# Side-chain substitutions in an antibody Fv directed at the Res toxin

The site considered here, on the Res toxin of Pseudomonas putida, posed a problem of mixed chemistry. Charged side chains, nonpolar groups and exposed backbone lay close together across helices and loops, and a binder had to compensate for the water it displaced from each polar group. All structures and outcomes below were computed, and none rested on a measured affinity.

Target sequence: MILWRISAYADLSGTGGLRVSGRWHQAGRPVVYAATSPPGAMLEVLVHLEIDPEDFPTTMRLLRIELPDTVSQAQLPALQPGWSAQPELTRTLGNRFLDDCSALLLPVPSAIMPSTTNYLFNPRHPQAQSAKIQVEDFTPDSRLF

Starting design: VH: QVQLQESGPGLVKPSETLSLTCTVSGFSVSDSNLHWVRQAPGKGLEWLGVIFLGEYPYYNTPFTSRLTISVDTSKNQFSLKLSSVTAADTAVYYCAREDDGILDHWGQGTLVTVSS VL: EIVLTQSPDFQSVTPKEKVTITCRASQSVDSSLHWYQQKPDQSPKLLIKHASTLQSGIPSRFSGSGSGTDFTLTINSLEAEDAATYYCQQSDAYPLTFGQGTKLEIK

Backbone model:
Amino acid sequence: MILWRISAYADLSGTGGLRVSGRWHQAGRPVVYAATSPPGAMLEVLVHLEIDPEDFPTTMRLLRIELPDTVSQAQLPALQPGWSAQPELTRTLGNRFLDDCSALLLPVPSAIMPSTTNYLFNPRHPQAQSAKIQVEDFTPDSRLF
Amino acid sequence: QVQLQESGPGLVKPSETLSLTCTVSGFSVSDSNLHWVRQAPGKGLEWLGVIFLGEYPYYNTPFTSRLTISVDTSKNQFSLKLSSVTAADTAVYYCAREDDGILDHWGQGTLVTVSS
Amino acid sequence: EIVLTQSPDFQSVTPKEKVTITCRASQSVDSSLHWYQQKPDQSPKLLIKHASTLQSGIPSRFSGSGSGTDFTLTINSLEAEDAATYYCQQSDAYPLTFGQGTKLEIK
């Protein structure tokens, strides 16, 4: 299976998750957020443009993450409507996945795009070593800003 | 029962290295995020740094060149070393355990005085 | 880094009065804001976690509210034992940061 991430760094250590909370985790845990397509990864980055555009690099890195189809996946419970506005709920679920460390991946719904699945990747899971990464530098089209 | 206890010299000479140890019980240093916080006399709390899950240190910006946080899993301890100390480093030093961003357990604190 | 500004810095209050302490963050921390009490010569003690959840063993006269950037610690019917310094702390992003503290004295 192939997952995609846009990041300033070309690794799956998830150390950014140690320092900053996300929708599905509280800071203090290594984690990688990944999408199922390059456009999906780009959309997720664009939504977080709370930083001044002048601080963004003109070149971005697209990570192609190749995993064996046999990697373990956890499963979310059914989510009630309004879950995307409840960071305490989503962080509790993601924290449990990361802390239990019983699976490599957690499929999660995108809060931004309907009918779209993203993934949490647990760098501490033993199967994380099976990941192969390819990196491509690119300059995003200026019309996206 | 979760407990943390700081230990180390109470007096350190200027320009030397301040070295403290926190001994923990009721949990493993490898399974927790463990912090050092200090408080100068009459002043507020200052966060110094963390070691995440016994592996990943992260230091507050003013201390990145002087501070080292490390673990000894065999003794269930974690340590602070602060090099090139001055009188400004005189403070009570606390070790603390984090749970979901909260420092829910603290040591009793140890006063370290930097003086000639 | 995320700056937390408490108000007031100091307050002298009469027992049984209601006390309100505020904490403002320089950017949103969602609900990742916590409150501590520190009495002289003691370690800080957790009072409120995640903006509004009362820590086990803390008297119900303490409560917290807020989200995003504006947070409040309330003490209903202040008692003499509540004389202490109060700190807010955020955990949304590292470095962890504390407010400068609010010292309460009982009159």

Numbering is sequential along each chain rather than by an antibody scheme. Binder residues carry the prefix VH or VL, and unprefixed residues belong to the target. Each candidate was made from, and compared with, the best design so far.

## VL A93→G

VL A93, in CDR-L3, only grazed R19 and V20. Binding was evaluated for VL A93→G, which was predicted to hurt it, so the starting design stayed. Glycine made the same marginal contacts, while VL S91 gained a backbone hydrogen bond to S21 and VH L53 left R124. Added loop flexibility may have been the cost.

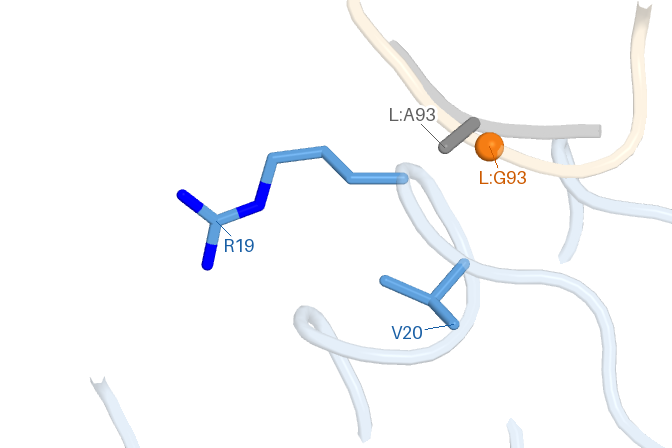
VL A93→G beside R19 and V20, with the old side chain gray, the new one orange and target residues blue. The close-ups each come from a single predicted structure, whose polar contacts are dashed; the discussion ignores those that don't recur across predictions.

## VH F52→L, VH Y56→W and VL D30→Y

In CDR-H2, VH F52 rested on L18 and G28, and VH Y56 on L18; in CDR-L1, VL D30 formed a salt bridge with R91. The three substitutions left predicted binding about unchanged and were not kept. Leucine held only L18 and tyrosine scarcely met R91, but tryptophan spanned L18, P30 and R124, perhaps offsetting those losses.

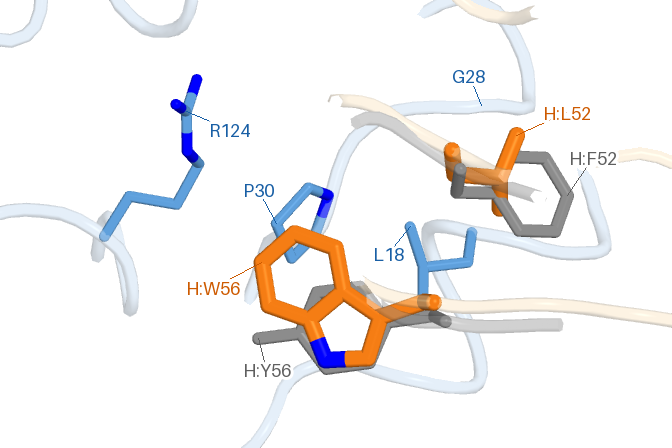
VH Y56→W and VH F52→L with L18, G28, P30 and R124.

## VL Y94→D

VL Y94, in CDR-L3, lay against R19 and A27 and shared a main-chain hydrogen bond with R19. Relative to the starting design, VL Y94→D seemed to strongly disfavor modelled complex formation and was discarded. The binder could not be placed reliably. A carboxylate might appear suited to arginine, but it probably could not replace the ring's broad packing surface.

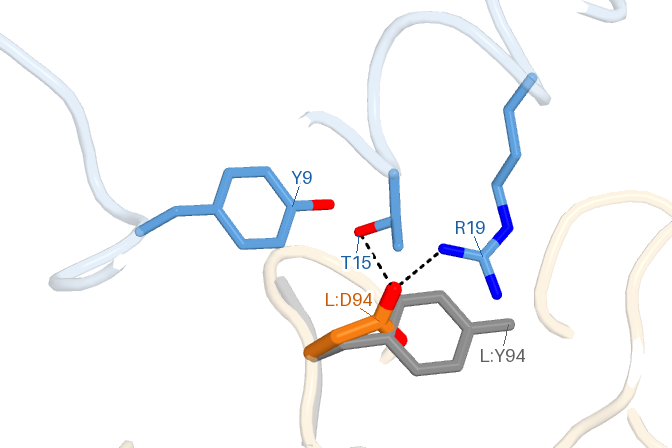
VL Y94→D with Y9, T15 and R19, the old binder overlaid on the new pose.

## VH L53→D, VL D92→R and VL Y94→E

VH L53 touched R124, VL D92 bonded to S21 through its backbone and paired with R91, and VL Y94 covered R19 and A27. With these substitutions applied, predicted binding was greatly reduced, and they were dropped. No dependable arrangement emerged. Loss of the ring and a positive charge facing R91 were both plausible causes.

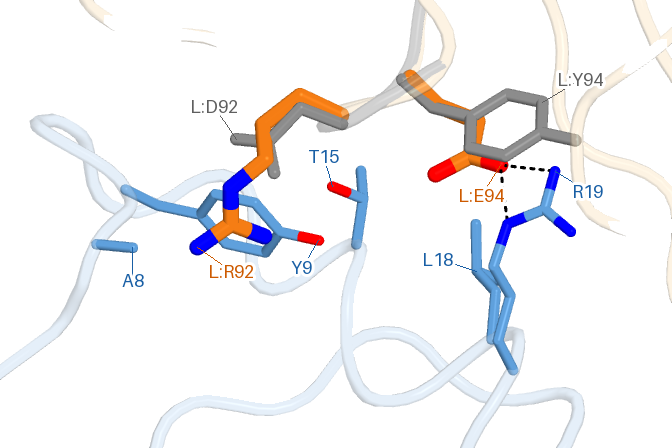
VL Y94→E and VL D92→R with A8, Y9, T15, L18 and R19, the old binder overlaid on the new pose.

## VH F52→K, VL S31→D and VL D92→K

VH F52 covered L18 and G28, VL S31 brushed E88, and VL D92 engaged S21 and R91. Binding was evaluated for this set, which hurt it severely in the prediction and was rejected. The binder's position was uncertain. One lysine may have suited nonpolar L18 poorly, while the other new charges risked repulsion from E88 and R91.

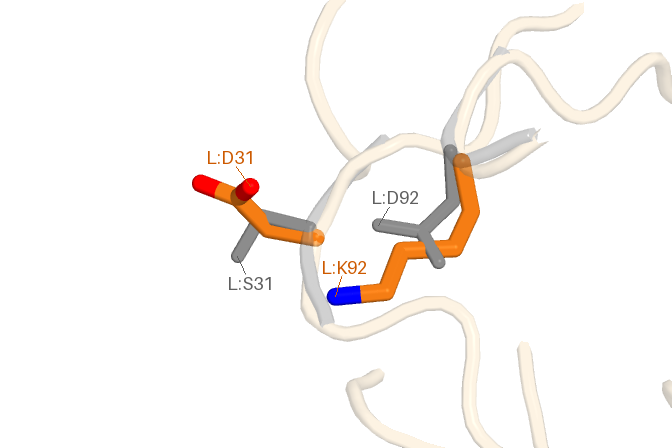
VL D92→K and VL S31→D, the old binder overlaid on the new pose, with no target residue drawn.

## VL S31→K, VL S91→M and VL Y94→E

VL S31 lay at the edge of E88, VL S91 hydrogen-bonded to Q26, and VL Y94 contacted R19 and A27. These substitutions greatly weakened predicted binding, and the starting design again stood. New contacts could not be assigned with confidence. An acid had once more replaced VL Y94, although methionine's bulk near Q26 could also have contributed.

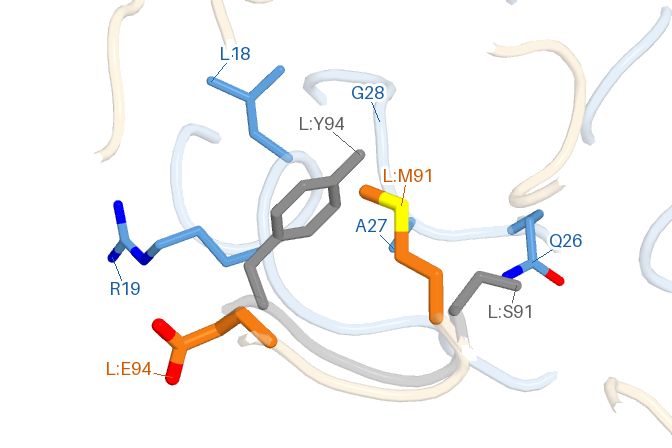
VL S91→M and VL Y94→E with L18, R19, Q26, A27 and G28.

## VH N33→W, VH Y58→I and VL D92→Y

VH N33, in CDR-H1, hydrogen-bonded to the G28 backbone, VH Y58 leaned on R19, and VL D92 engaged S21 and R91. Relative to the starting design, the combination seemed to disfavor modelled complex formation and was set aside.

Tryptophan contacted G28, R29 and D99, hydrogen-bonding to D99 instead of G28. Isoleucine hardly reached the target, and tyrosine kept the S21 bonds while lying against V20, S21 and R91. VH F52 moved from L18 and G28 to R124, suggesting that the VH packing had been disturbed.

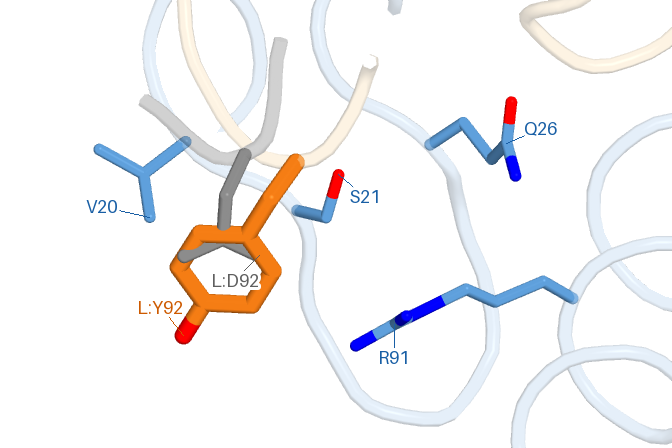
VL D92→Y with V20, S21, Q26 and R91.

## VH Y58→W, VL D92→Y and VL L96→F

VH Y58 contacted R19 and VL D92 held S21 and R91, whereas VL L96 had no persistent target partner. With the three substitutions applied, predicted binding was roughly maintained, and none was adopted. Tryptophan still covered R19, tyrosine retained S21, and phenylalanine found no partner. The salt bridge from VL position 92 and the side-chain bonds to Q26 disappeared, possibly balanced by VL H50 settling on E88 and VL Y94 on G28.

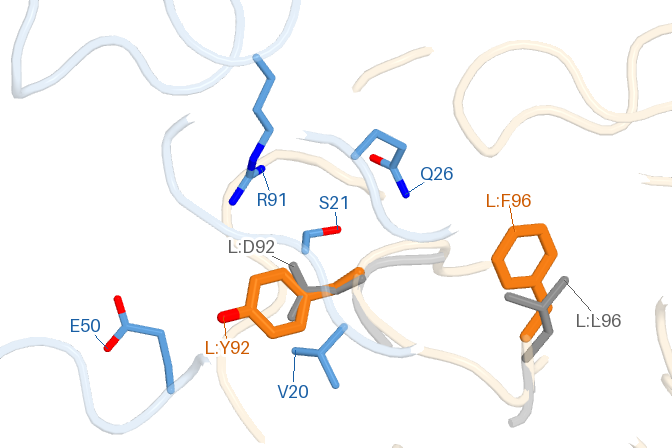
VL D92→Y and VL L96→F with target residues V20, S21, Q26, E50 and R91.

## VH N33→T, VH Y56→S and VH Y58→D

The original residues contacted G28, L18 and R19, respectively. Binding was evaluated for their replacements, which neither clearly helped nor hurt in the prediction and were not retained. Threonine lost the G28 bond and serine only skimmed L18, but aspartate formed a salt bridge with R19 that may have compensated.

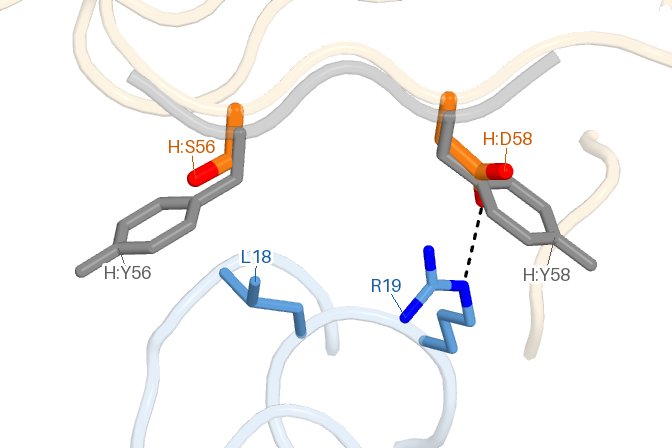
VH Y56→S and VH Y58→D with L18 and R19.

## VH L53→V

VH L53, in CDR-H2, rested against R124. VH L53→V strengthened predicted binding, and this candidate became the best design so far. Valine rested against the same arginine, so the contacts did not explain the gain. Its shorter, β-branched side chain may have steadied the loop.

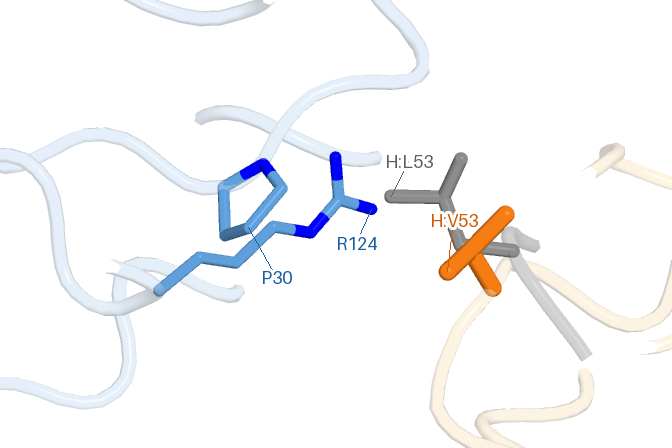
VH L53→V with P30 and R124.

## VH Y58→F

VH Y58 lay along R19. Relative to the design carrying VH V53, VH Y58→F seemed to strongly disfavor modelled complex formation and was rejected. Phenylalanine stayed on R19 and VH Y56 reached T15, but VH V53 lost R124 and VL S91 lost its bonds to Q26. These distant changes suggested a shift of the whole binder, which the missing hydroxyl did not readily explain.

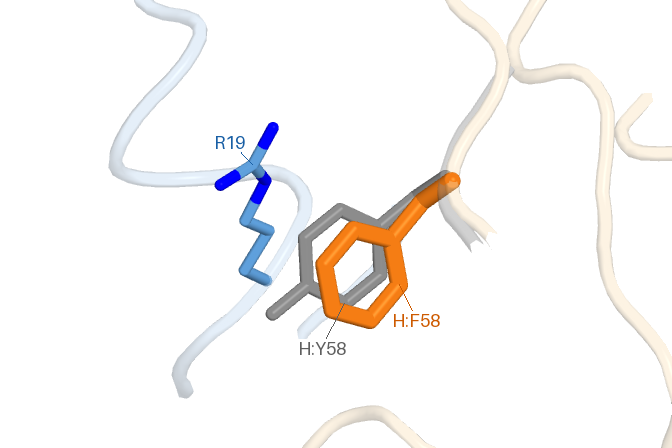
VH Y58→F with R19.

## VL D30→S, VL S31→Y and VL L96→F

VL D30 touched P87 and paired with R91, VL S31 grazed E88, and VL L96 made no lasting target contact. With these substitutions applied, predicted binding was enhanced, and all three were carried forward alongside VH V53.

Serine gave up the salt bridge, but tyrosine spread across P87, E88 and R91, and VL Y94 gained G28. Phenylalanine still had no steady target contact. An aromatic ring can cover proline and the aliphatic stems of charged residues, which offered a plausible explanation, although no substitution was tested alone.

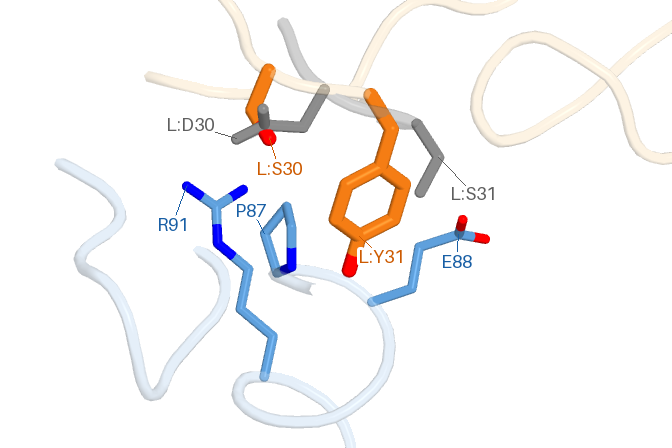
VL S31→Y and VL D30→S with P87, E88 and R91.

## VH V53→L, VH Y58→H and VL Y31→S

VH V53 now made a backbone hydrogen bond to R124, VH Y58 contacted R19, and VL Y31 covered P87, E88 and R91. The substitutions sharply weakened predicted binding and were discarded. Leucine moved to P30, histidine remained on R19, and serine engaged only E88, with a hydrogen bond. The two reversions may have undone earlier gains, but their effect could not be separated from that of histidine.

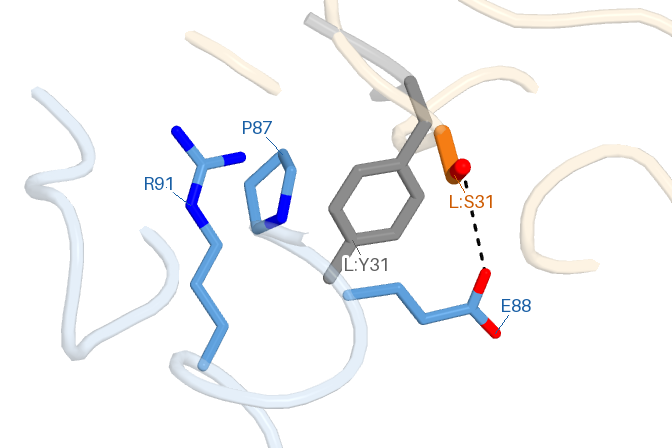
VL Y31→S with P87, E88 and R91.

## VL S30→D, VL Y31→T and VL D92→Y

VL S30 skimmed P87 and R91, VL Y31 covered that helix, and VL D92 engaged S21 and R91. Relative to the best design so far, this set seemed to leave modelled complex formation largely unaffected and was not kept. Threonine scarcely reached E88, and the side-chain bonds of VL S32 and VL S91 were lost. Aspartate took over the pairing with R91 and the new tyrosine packed against V20 and S21, perhaps making up the difference.

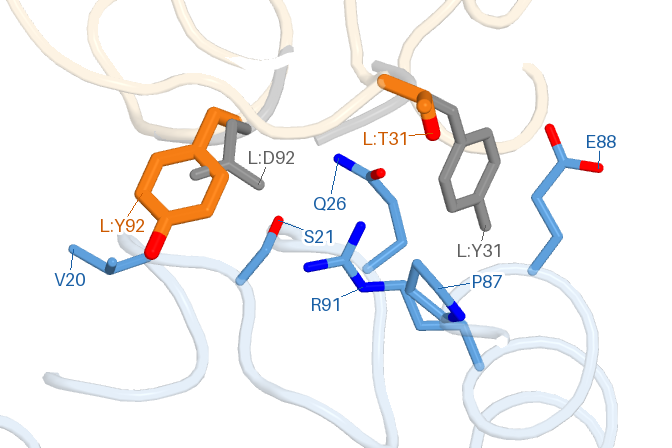
VL D92→Y and VL Y31→T with V20, S21, Q26, P87, E88 and R91.

## VL D92→Y

VL D92 held S21 through its backbone and R91 through its carboxylate. With VL D92→Y alone applied, predicted binding was essentially maintained, and aspartate stayed. Tyrosine preserved the backbone bonds and lay against V20 and S21, while the salt bridge and the side-chain bonds to Q26 vanished. That salt bridge therefore appeared replaceable, at least when new packing was supplied.

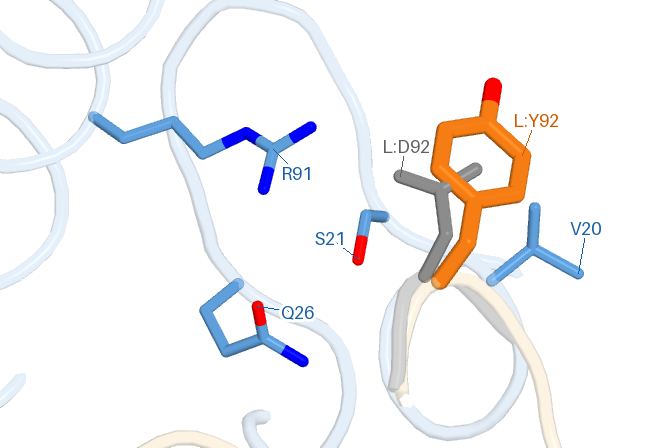
VL D92→Y with V20, S21, Q26 and R91.

## VL S30→D, VL Y31→S and VL D92→Y

VL S30 bordered P87 and R91, VL Y31 covered both along with E88, and VL D92 held S21 and R91. Binding was evaluated for the combination, which made little predicted difference and was not adopted. Aspartate paired with R91, serine touched E88, and tyrosine covered V20 and S21, while side-chain bonds to Q26 again lapsed. Gains and losses apparently cancelled.

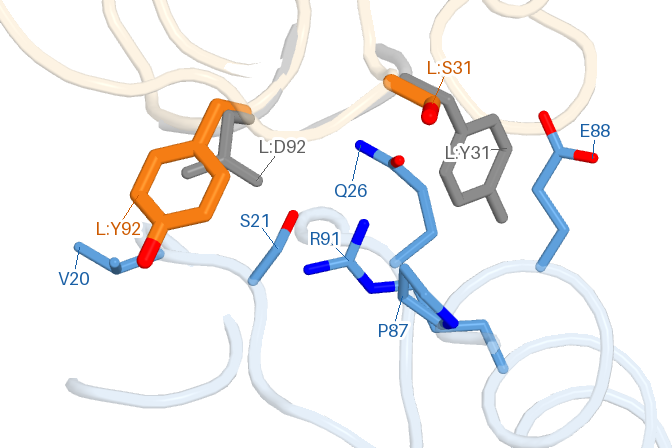
VL D92→Y and VL Y31→S with V20, S21, Q26, P87, E88 and R91.

## VH F52→T, VL S91→T and VL D92→V

VH F52 rested on L18 and G28, VL S91 bonded to Q26, and VL D92 engaged S21 and R91. These β-branched replacements weakened predicted binding and were dropped. Contact with L18 and G28 survived, as did the backbone bonds to Q26 and S21. However, the new VL side chains no longer bonded to Q26 or R91, VH N33 lost G28, and VH D100 in CDR-H3 lost its salt bridge with R29. The accumulated polar losses probably outweighed new packing by VH Y56.

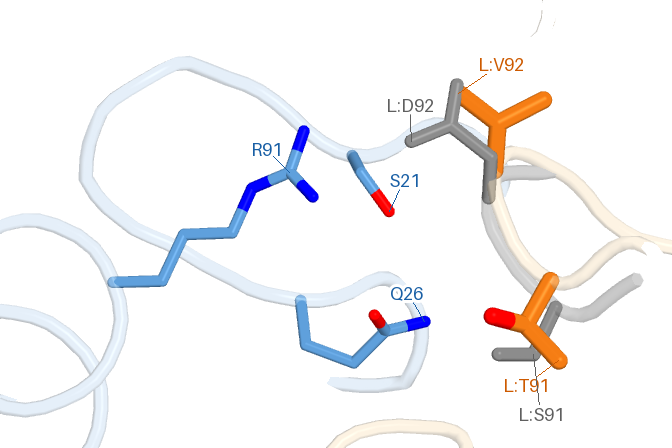
VL D92→V and VL S91→T with S21, Q26 and R91.

## VH Y58→F, VH I102→V and VL S30→D

VH Y58 contacted R19, VH I102 in CDR-H3 had no regular target partner, and VL S30 grazed P87 and R91. Relative to the best design so far, the set seemed to strongly disfavor modelled complex formation and was rejected. The geometry was too uncertain to interpret. VH Y58→F was a possible cause, given its earlier result alone.

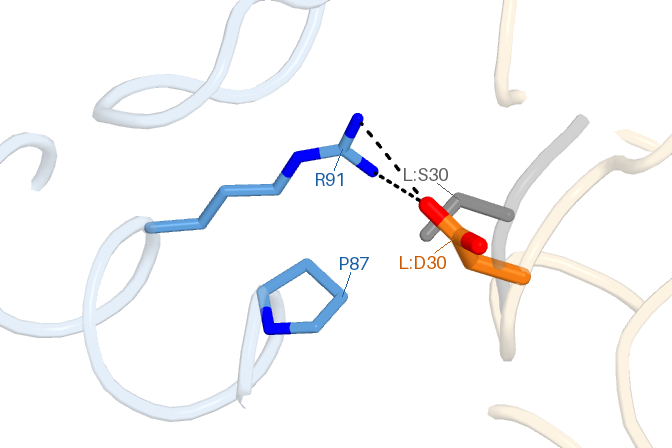
VL S30→D with P87 and R91.

## VH E55→G, VH P57→T and VH Y58→F

Within CDR-H2, VH E55 and VH P57 made no sustained target contact, while VH Y58 lay on R19. With these substitutions applied, predicted binding was slightly enhanced, and all three were kept. Glycine and threonine found no partners, phenylalanine stayed on R19, and VH Y56 gained T15 and L18. Introducing glycine and removing proline may have let the loop accommodate a phenylalanine that had fared poorly before.

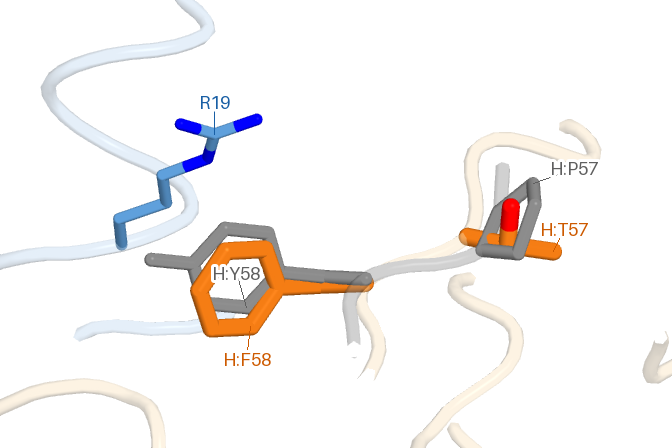
VH Y58→F and VH P57→T with R19.

## The resulting design

The last candidate was the best overall, with a confidently modelled interface and far better predicted binding than the starting design. It carried VH L53→V, VH E55→G, VH P57→T, VH Y58→F, VL D30→S, VL S31→Y and VL L96→F.

Final design: VH: QVQLQESGPGLVKPSETLSLTCTVSGFSVSDSNLHWVRQAPGKGLEWLGVIFVGGYTFYNTPFTSRLTISVDTSKNQFSLKLSSVTAADTAVYYCAREDDGILDHWGQGTLVTVSS VL: EIVLTQSPDFQSVTPKEKVTITCRASQSVSYSLHWYQQKPDQSPKLLIKHASTLQSGIPSRFSGSGSGTDFTLTINSLEAEDAATYYCQQSDAYPFTFGQGTKLEIK

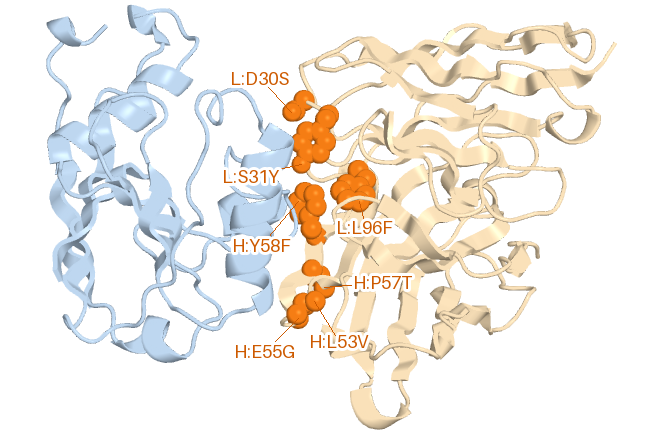
The final complex, with the target pale blue, the binder pale orange and side chains that differ from the start as orange spheres.

## What the predictions favored

The predictions favored aromatic cover for much of this site, including its charged residues. VL Y94 lay on R19, A27 and G28, VL Y31 on P87, E88 and R91, and VH F58 on R19, while VH F52 and VH Y56 shared L18. Beside R124, valine was preferred to leucine at VH position 53.

Small polar side chains supplied the complementary bonds: VH N33 to the G28 backbone, VH D100 to R29, VL S32 to Q26 and R91, and VL S91 to Q26. The CDR-L3 backbone paired with R19 and S21, and VL position 92 accepted either aspartate or tyrosine.

The predictions argued most directly against an acid at VL position 94 and glycine at VL position 93. Positive charges at VL position 92 and replacements of VL S91 also fared poorly, though only tested in combinations. Phenylalanine at VH position 58 appeared in a favored design only alongside VH G55 and VH T57, so these three residues are best treated as a unit.